Interviewer: The target is an ASCH domain-containing protein from Candidatus Bathyarchaeota archaeon: MKTLVFSKEYKNKILSGKKTSTLRLKTLLKKGDLVNIIVGGEKIGVAKIIQVKKVTLKELSTSEVIKDGFKSKKQLLKALRKHYPSANLTEQTTLYLITFLLQ

The starting minibinder is: QSLYDRFSPRARRLFDEAEAEAKRVKRRLGSNAKKPIEDIAERYLMRLIEEKKREIREAGGSASRYASGPMFVYAEDLLVELVVPLL

Structure prediction before any mutation:
């Protein structure tokens, strides 16, 4: 079974359903995969990958931003830059938007 | 400076082993290496998670720079970065 890892601060958002997606620069995940959800080093459940969508940061909709667990694109970008401190993220940067459903 | 350099020597050794094993499998299996390489990445990810948990326990937990940081996610990110070119 594959794995999807999150920083500790996202535990409550994931468990409550406020965060149902994540953005990754690269991924091995595909639609239909079952994954262990590990947050802060602890397994909190299993999810099914329901979508893997290649997007740019410019293309992210308000709905996609909210499903990712953020109030605004500005907030999301700040978190993403903290997560990828060595990457030069721009509006044209391509990422994978990975949508998951806790089982 | 790099994600690799942020890890302990023991963790860096695990990344090196994963990369070496994945490259050997790619040379041996060519186009059939995809699933075996994905399995290598998963196996080493689980080992890296356990190694990081051990490091936190050994440090007493209270001064851990990993308590709210993304170090577990960095392990996934680096493993994916190492194996994606082989797929």
């Amino acid at each position: 079974m594959k794995t999807l890892v999150f920083s500790k601060e996202y535990k409550n958002k994931i468990l409550s359903g406020k965060k149902t997606s994540t953005l990754r620069l690269k991924t091995l995940l595909k639609k239909g995969d079952l994954v262990n959800i590990i947050v802060g080093g602890e397994k909190i459940g299993v999810a099914k990958i329901i979508q893997v969508k290649k997007v740019t940061l410019k293309e992210l909709s308000t709905s996609e931003v909210i499903k990712d667990g953020f109030k605004s694109k500005k907030q999301l970008l700040k978190a993403l830059r903290k997560h990828y401190p060595s990457a030069n993220l721009t509006e044209q940067t391509t990422l994978y938007l990975i949508t998951f459903l806790l089982q | 400076q790099s994600l690799y350099d942020r890890f302990s020597p023991r963790a860096r050794r695990l990344f090196d082993e994963a990369e070496a094993e994945a490259k050997r499998v790619k040379r041996r299996l060519g186009s059939n290496a995809k699933k075996p390489i994905e399995d290598i990445a998963e196996r080493y990810l689980m080992r890296l998670i356990e190694e990081k948990k051990r490091e936190i326990r050994e440090a007493g937990g209270s001064a851990s720079r990993y308590a709210s940081g993304p170090m577990f996610v960095y392990a996934e990110d680096l493993l994916v970065e190492l194996v994606v070119p082989l797929l």

Where do they meet?

Designer: The binder's second and third helices lie against the target strand from Lys2 to Phe6, the stretch from Arg24 to Lys30, and patches around Gly40 and His83. Every structure and binding outcome here is computed, not measured.

Interviewer: Take alanine in place of binder Tyr74, which rests against target His83. Is predicted binding weaker?

Designer: Yes, weaker. Alanine makes no lasting contact. Binder Arg6 and Asp77 reach target Pro85 and Tyr84, but apparently cannot make up for the missing ring.

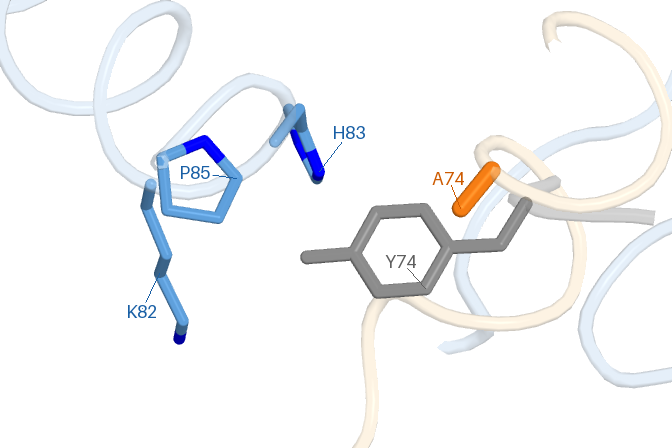
Alanine (orange) in place of Tyr74 (gray), with target Lys82, His83 and Pro85 in blue. Dashes in these pictures mark polar contacts in a single prediction; the discussion ignores those that don't recur across predictions.

Interviewer: Next come arginine in place of Tyr4, leucine for Glu38, glycine for Ala67 and phenylalanine for Tyr74. Only Glu38 and Tyr74 engage the target, at Lys2 and His83. Does predicted affinity go up or down?

Designer: Far down. No reliable binding pose emerges, so contacts cannot tell us which swap is responsible.

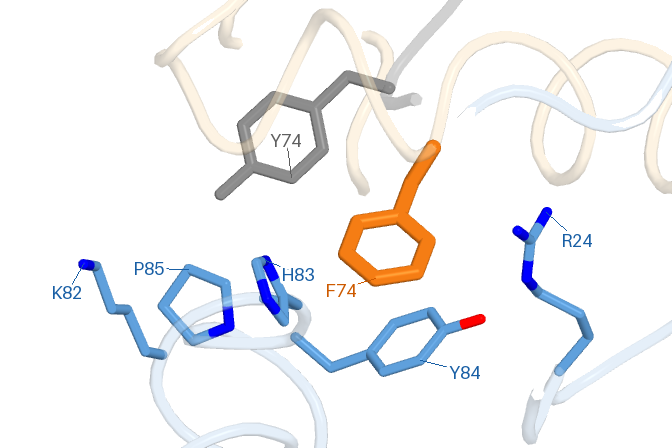
Phenylalanine in place of Tyr74, with target His83, Tyr84 and Pro85.

Interviewer: Binder Lys34 sits near target Lys30. Does glutamate in place of Lys34 leave modelled binding better or worse?

Designer: Better, and this becomes the working design. Glu34 forms a salt bridge with target Lys30, probably turning repulsion between positive charges into attraction.

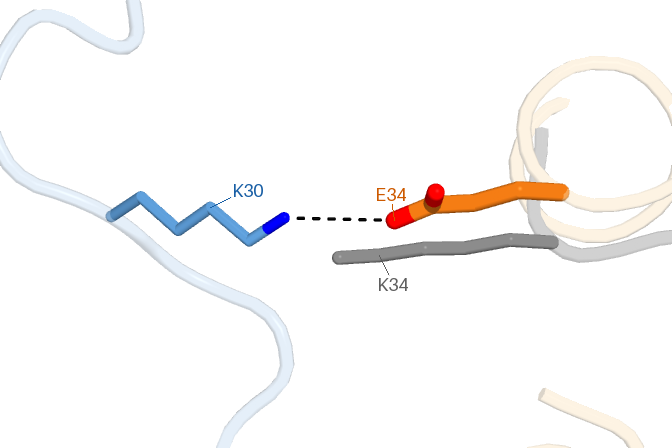
Glutamate in place of Lys34, with target Lys30.

Interviewer: Consider isoleucine in place of Leu45, tryptophan for Val73, lysine for Glu76 and threonine for Leu87. On the target, Leu45 touches Thr3, Val73 meets Val5 and Phe6, Glu76 bonds to Val5 and Arg24, and Leu87 grazes Leu28. How would you classify predicted binding?

Designer: Greatly decreased, with no dependable pose. Lysine may repel target Arg24 and tryptophan may crowd the strand, but neither swap is isolated.

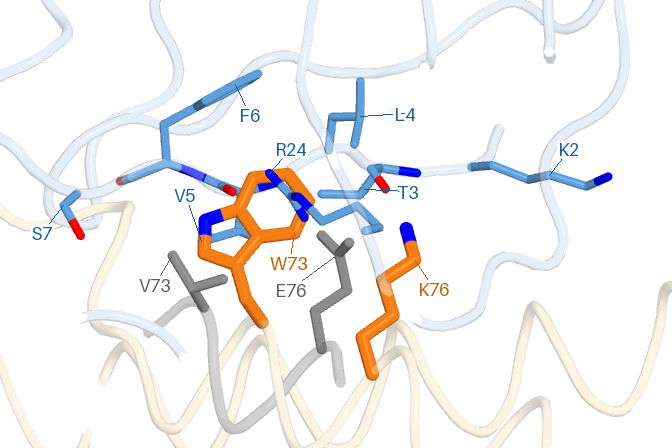
Tryptophan in place of Val73 and lysine for Glu76, overlaid on the earlier pose, with target Val5, Phe6 and Arg24.

Interviewer: What about leucine in place of Glu38, which pairs with target Lys2, and phenylalanine for Val84, which brushes target Leu28? Is the binder expected to be weaker?

Designer: Yes, weaker. Both new side chains lean on target Leu28, but the salt bridge goes, as does binder Arg6's hydrogen bond to target Ser86. The added nonpolar contact seems insufficient compensation.

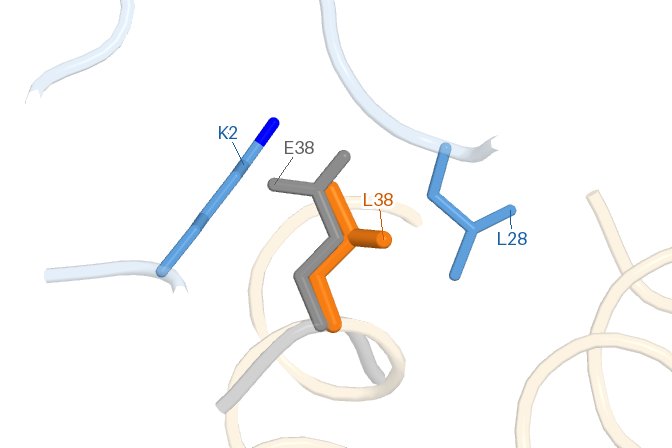
Leucine in place of Glu38, with target Lys2 and Leu28.

Interviewer: Now isoleucine in place of Glu51, aspartate for Ser64, alanine for Phe72 and glutamate for Tyr74. The first two lack steady contacts; Phe72 covers target Gly40 and Gly41, and Tyr74 touches target His83, hydrogen-bonding to its backbone. Is computed affinity up or down?

Designer: Sharply down. Ala72 meets target Val5 instead of the glycines, Glu74 touches target His83 without the hydrogen bond, and binder Arg6 loses its bond too. Removing both rings plausibly contributes.

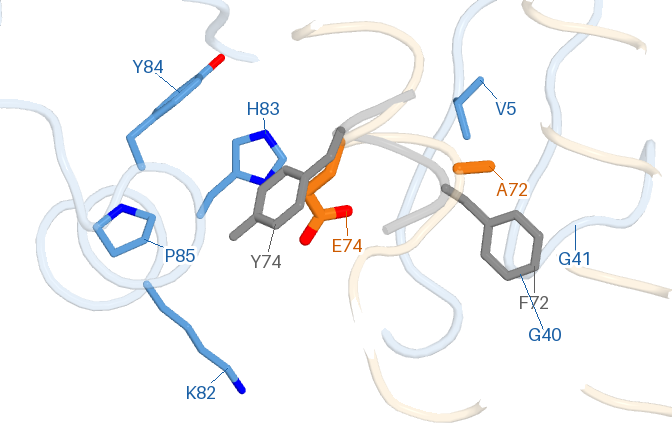
Glutamate in place of Tyr74 and alanine for Phe72, with target Val5, Gly40, Gly41 and His83.

Interviewer: Take tryptophan in place of Glu38, asparagine for Ile49, methionine for Pro70 and leucine for Glu76. On the target, Glu38 pairs with Lys2, Ile49 meets Ile38, Pro70 skims Ser7, and Glu76 holds Val5 and Arg24. Better or worse in the prediction?

Designer: Much worse, and the binder's placement becomes uncertain. Losing acids that face positive target residues may matter, though the swaps cannot be separated.

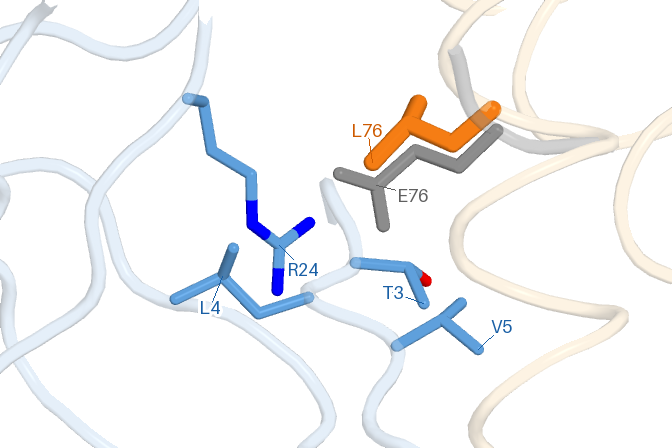
Leucine in place of Glu76, overlaid on the earlier pose, with target Val5 and Arg24.

Interviewer: Classify the predicted effect of phenylalanine in place of Val84 alone, at the edge of target Leu28.

Designer: Essentially unchanged, so valine stays. The ring only grazes target Thr27 and Leu28. That suggests the earlier pairing with Leu38 suffered mainly from losing binder Glu38.

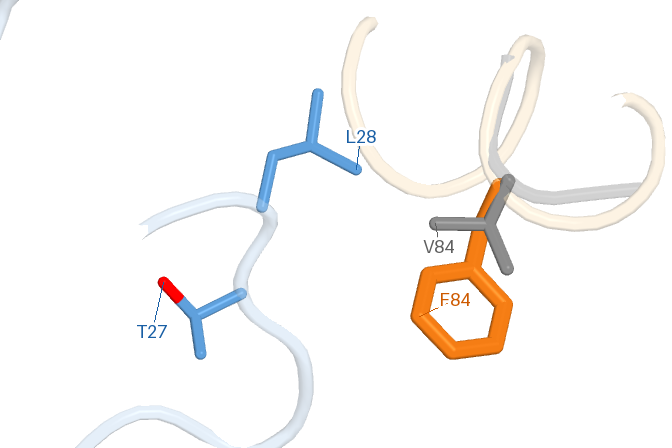
Phenylalanine in place of Val84, with target Thr27 and Leu28.

Interviewer: Does asparagine in place of Phe72, the ring over target Gly40 and Gly41, weaken modelled binding?

Designer: It does. Asparagine touches target Val5 instead, and binder Arg6 and Tyr74 lose their hydrogen bonds to the target. Glycines leave backbone exposed, which a broad ring probably covers better than a small side chain can.

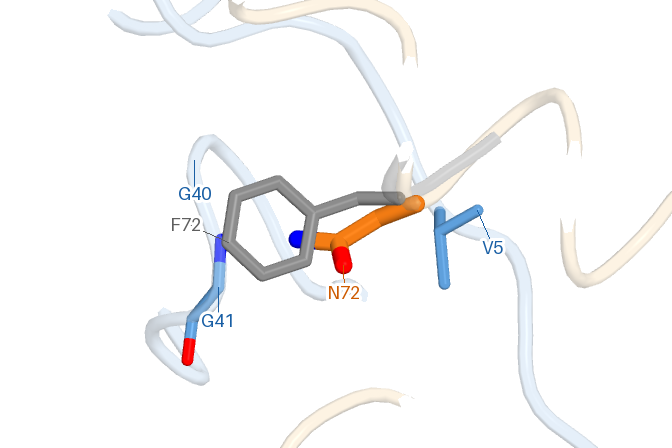
Asparagine in place of Phe72, with target Val5, Gly40 and Gly41.

Interviewer: Binder Leu45 touches target Thr3, and binder Val80 nestles against target Lys26, Thr27 and Leu28. Which way does phenylalanine in place of each push predicted affinity?

Designer: Steeply down, with no trustworthy pose. One or both positions may lack room for a ring.

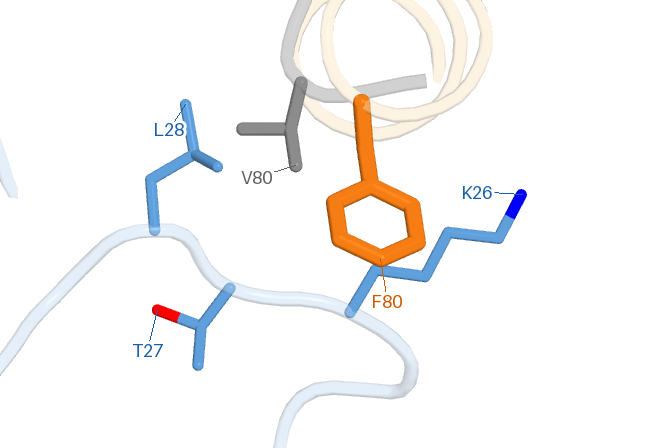
Phenylalanine in place of Val80, with target Lys26, Thr27 and Leu28.

Interviewer: Next are arginine in place of Tyr4, lysine for Pro70, and phenylalanine for both Val83 and Val84. Tyr4 has no steady partner, Pro70 skims target Ser7, and target Leu28 meets Val83 and, faintly, Val84. Is expected binding better or worse?

Designer: Better, and all four enter the working design. Lys70 bonds to target Ser7 and Glu9, while Arg4 stays unengaged. Both rings meet target Leu28, and Phe84 also reaches target Lys26, Thr27 and Tyr96. Binder Glu81 gains a salt bridge to target Lys26 and binder Leu87 settles on target Leu28, though binder Arg6 and Tyr74 lose contacts. Since Phe84 alone changes little, the gain probably needs at least one companion swap.

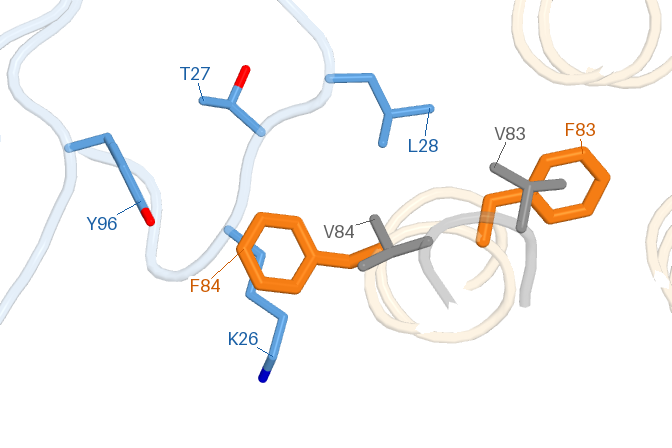
Phenylalanine in place of Val83 and Val84, with target Lys26, Thr27, Leu28 and Tyr96.

Interviewer: Binder Val80 and Phe84 now share the target loop from Lys26 to Leu28. Classify predicted binding with glutamine in place of Val80 and tryptophan for Phe84.

Designer: Strongly decreased, without a credible pose. Glutamine may bury a polar group unfavorably, or tryptophan may be too large.

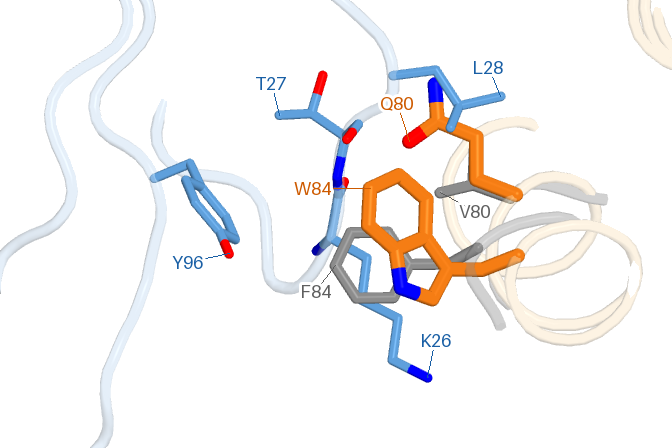
Glutamine in place of Val80 and tryptophan for Phe84, with target Lys26, Thr27, Leu28 and Tyr96.

Interviewer: Consider tyrosine in place of Glu34, the partner of target Lys30, and alanine for Glu42, which lies against target Met1 and Lys2 and hydrogen-bonds to target Thr3. Is that predicted to bind more weakly?

Designer: Yes, far more weakly, and no clear pose remains. Tyrosine lacks the charge and alanine the hydrogen-bonding side chain; either loss could matter.

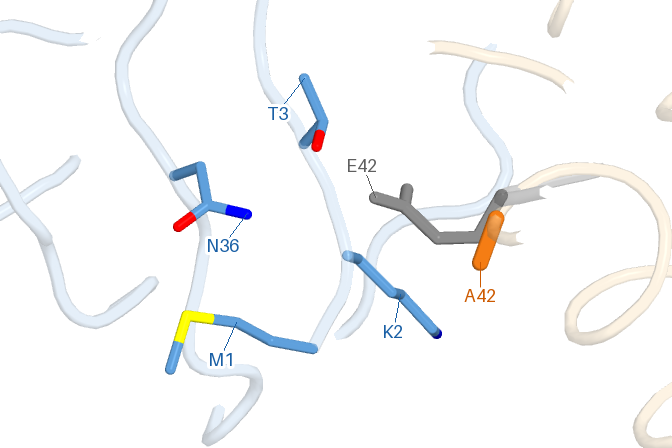
Alanine in place of Glu42, overlaid on the earlier pose, with target Met1, Lys2 and Thr3.

Interviewer: Take isoleucine in place of Lys52, which has no stable contact, and phenylalanine for Tyr74, now only brushing target Lys82, His83 and Pro85. Does modelled affinity rise or fall?

Designer: It rises, and both join the working design. Phe74 rests on target Pro85 and binder Lys53 on target Gly41, although binder Lys70 loses its bonds. Ile52 has no steady target contact. Aromatic rings often sit well on proline, but the contacts don't establish which swap helps.

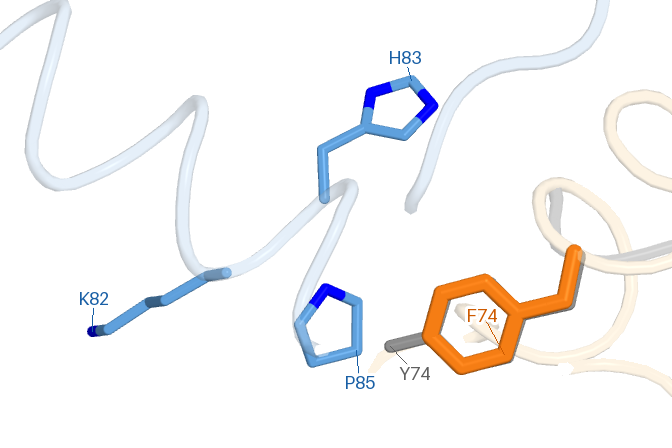
Phenylalanine in place of Tyr74, with target Lys82, His83 and Pro85.

Interviewer: Now glycine in place of Glu34, tyrosine for Phe72, glutamine for Glu76 and alanine for Asp77. Their target partners are, respectively, Lys30; the glycines; Leu4, Val5 and Arg24; and His83. Is computed binding better or worse?

Designer: Worse. Tyr72 still covers the glycines, and Gln76 hydrogen-bonds to the target strand and Arg24. But Gly34 loses contact, Ala77 merely grazes target Tyr84, and the salt bridges to target Lys30 and Arg24 disappear. Lost negative charge is a likely cause.

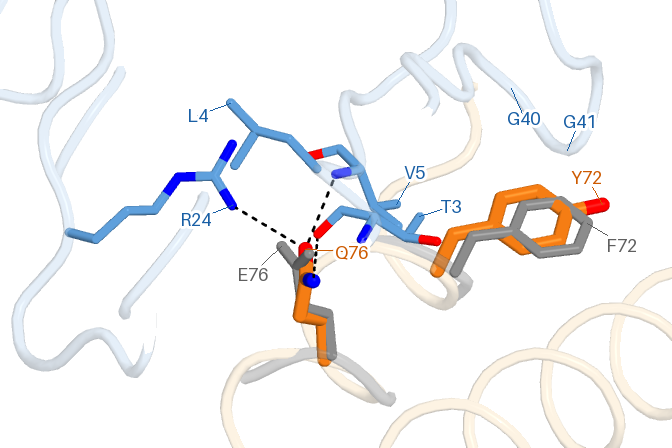
Glutamine in place of Glu76 and tyrosine for Phe72, with target Val5, Arg24, Gly40 and Gly41.

Interviewer: Classify the predicted effect of tryptophan in place of Glu42, bonded to target Thr3, with tyrosine for Leu87, which touches target Leu28.

Designer: Greatly decreased binding, with no settled placement. Both designs replacing binder Glu42 behave this way, suggesting its hydrogen bonds matter, though each carries another swap.

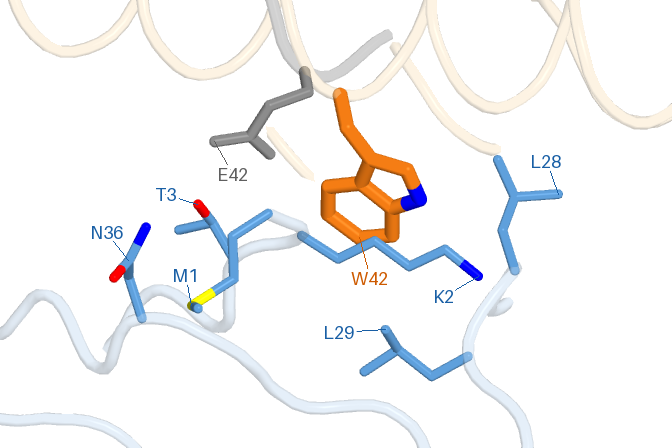
Tryptophan in place of Glu42, with target Met1, Lys2 and Thr3.

Interviewer: Consider asparagine in place of Ser68, tyrosine for Phe72, methionine for Phe74 and leucine for Glu76. On the target, these meet Lys8's backbone, the glycines, Pro85, and the strand plus Arg24. Is predicted binding weaker?

Designer: Yes, weaker. Asn68 and Tyr72 preserve their contacts, but Met74 disengages. Leu76 touches target Leu4 and Val5 without the hydrogen bond or salt bridge, and binder Glu38, Glu42 and Val73 also lose interactions. The missing acid and ring may both contribute.

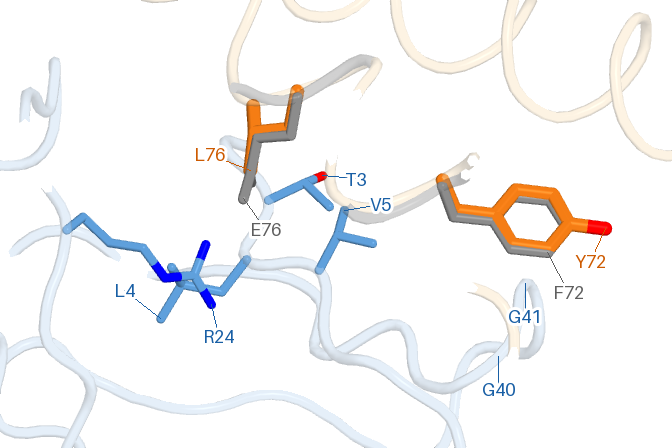
Leucine in place of Glu76 and tyrosine for Phe72, with target Val5, Arg24, Gly40 and Gly41.

Interviewer: Which design is best overall?

Designer: The one carrying Arg4, Glu34, Ile52, Lys70, Phe74, Phe83 and Phe84. It has a confidently modelled interface and is predicted to bind far better than the start: QSLRDRFSPRARRLFDEAEAEAKRVKRRLGSNAEKPIEDIAERYLMRLIEEIKREIREAGGSASRYASGKMFVFAEDLLVELFFPLL

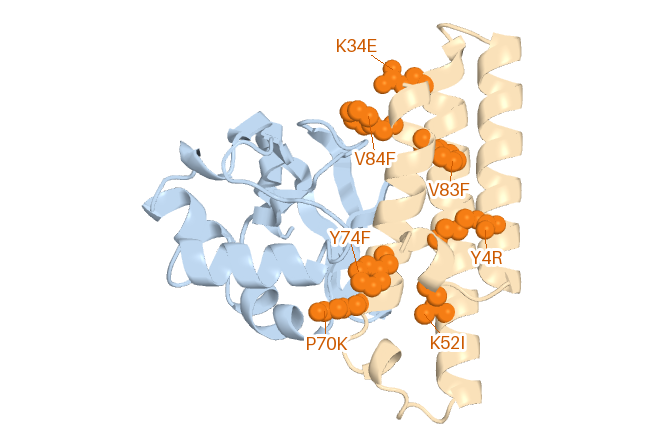
The final complex, with the target pale blue, the binder pale orange and side chains differing from the start as orange spheres.

Interviewer: What does this target want from a binder?

Designer: The predictions favor acids facing its positive residues: binder Glu34, Glu38, Glu76 and Glu81 opposite target Lys30, Lys2, Arg24 and Lys26. Binder Glu42 and Glu76 also hydrogen-bond to the target strand's backbone, and binder Asp77 to target His83.

They favor aromatic rings at binder position 72, over the target glycines, and 74, near target His83 and Pro85. Phenylalanines at binder 83 and 84 suit target Leu28, though their benefit appears only alongside other swaps. Between these, binder Leu45, Met46, Ile49, Val73 and Val80 supply nonpolar contact.

They argue against a positive charge facing target Lys30 and against shrinking the rings at binder 72 or 74. Less certainly, because those swaps come in groups, they disfavor removing interface acids or putting bulky rings at binder 45, 73 or 80.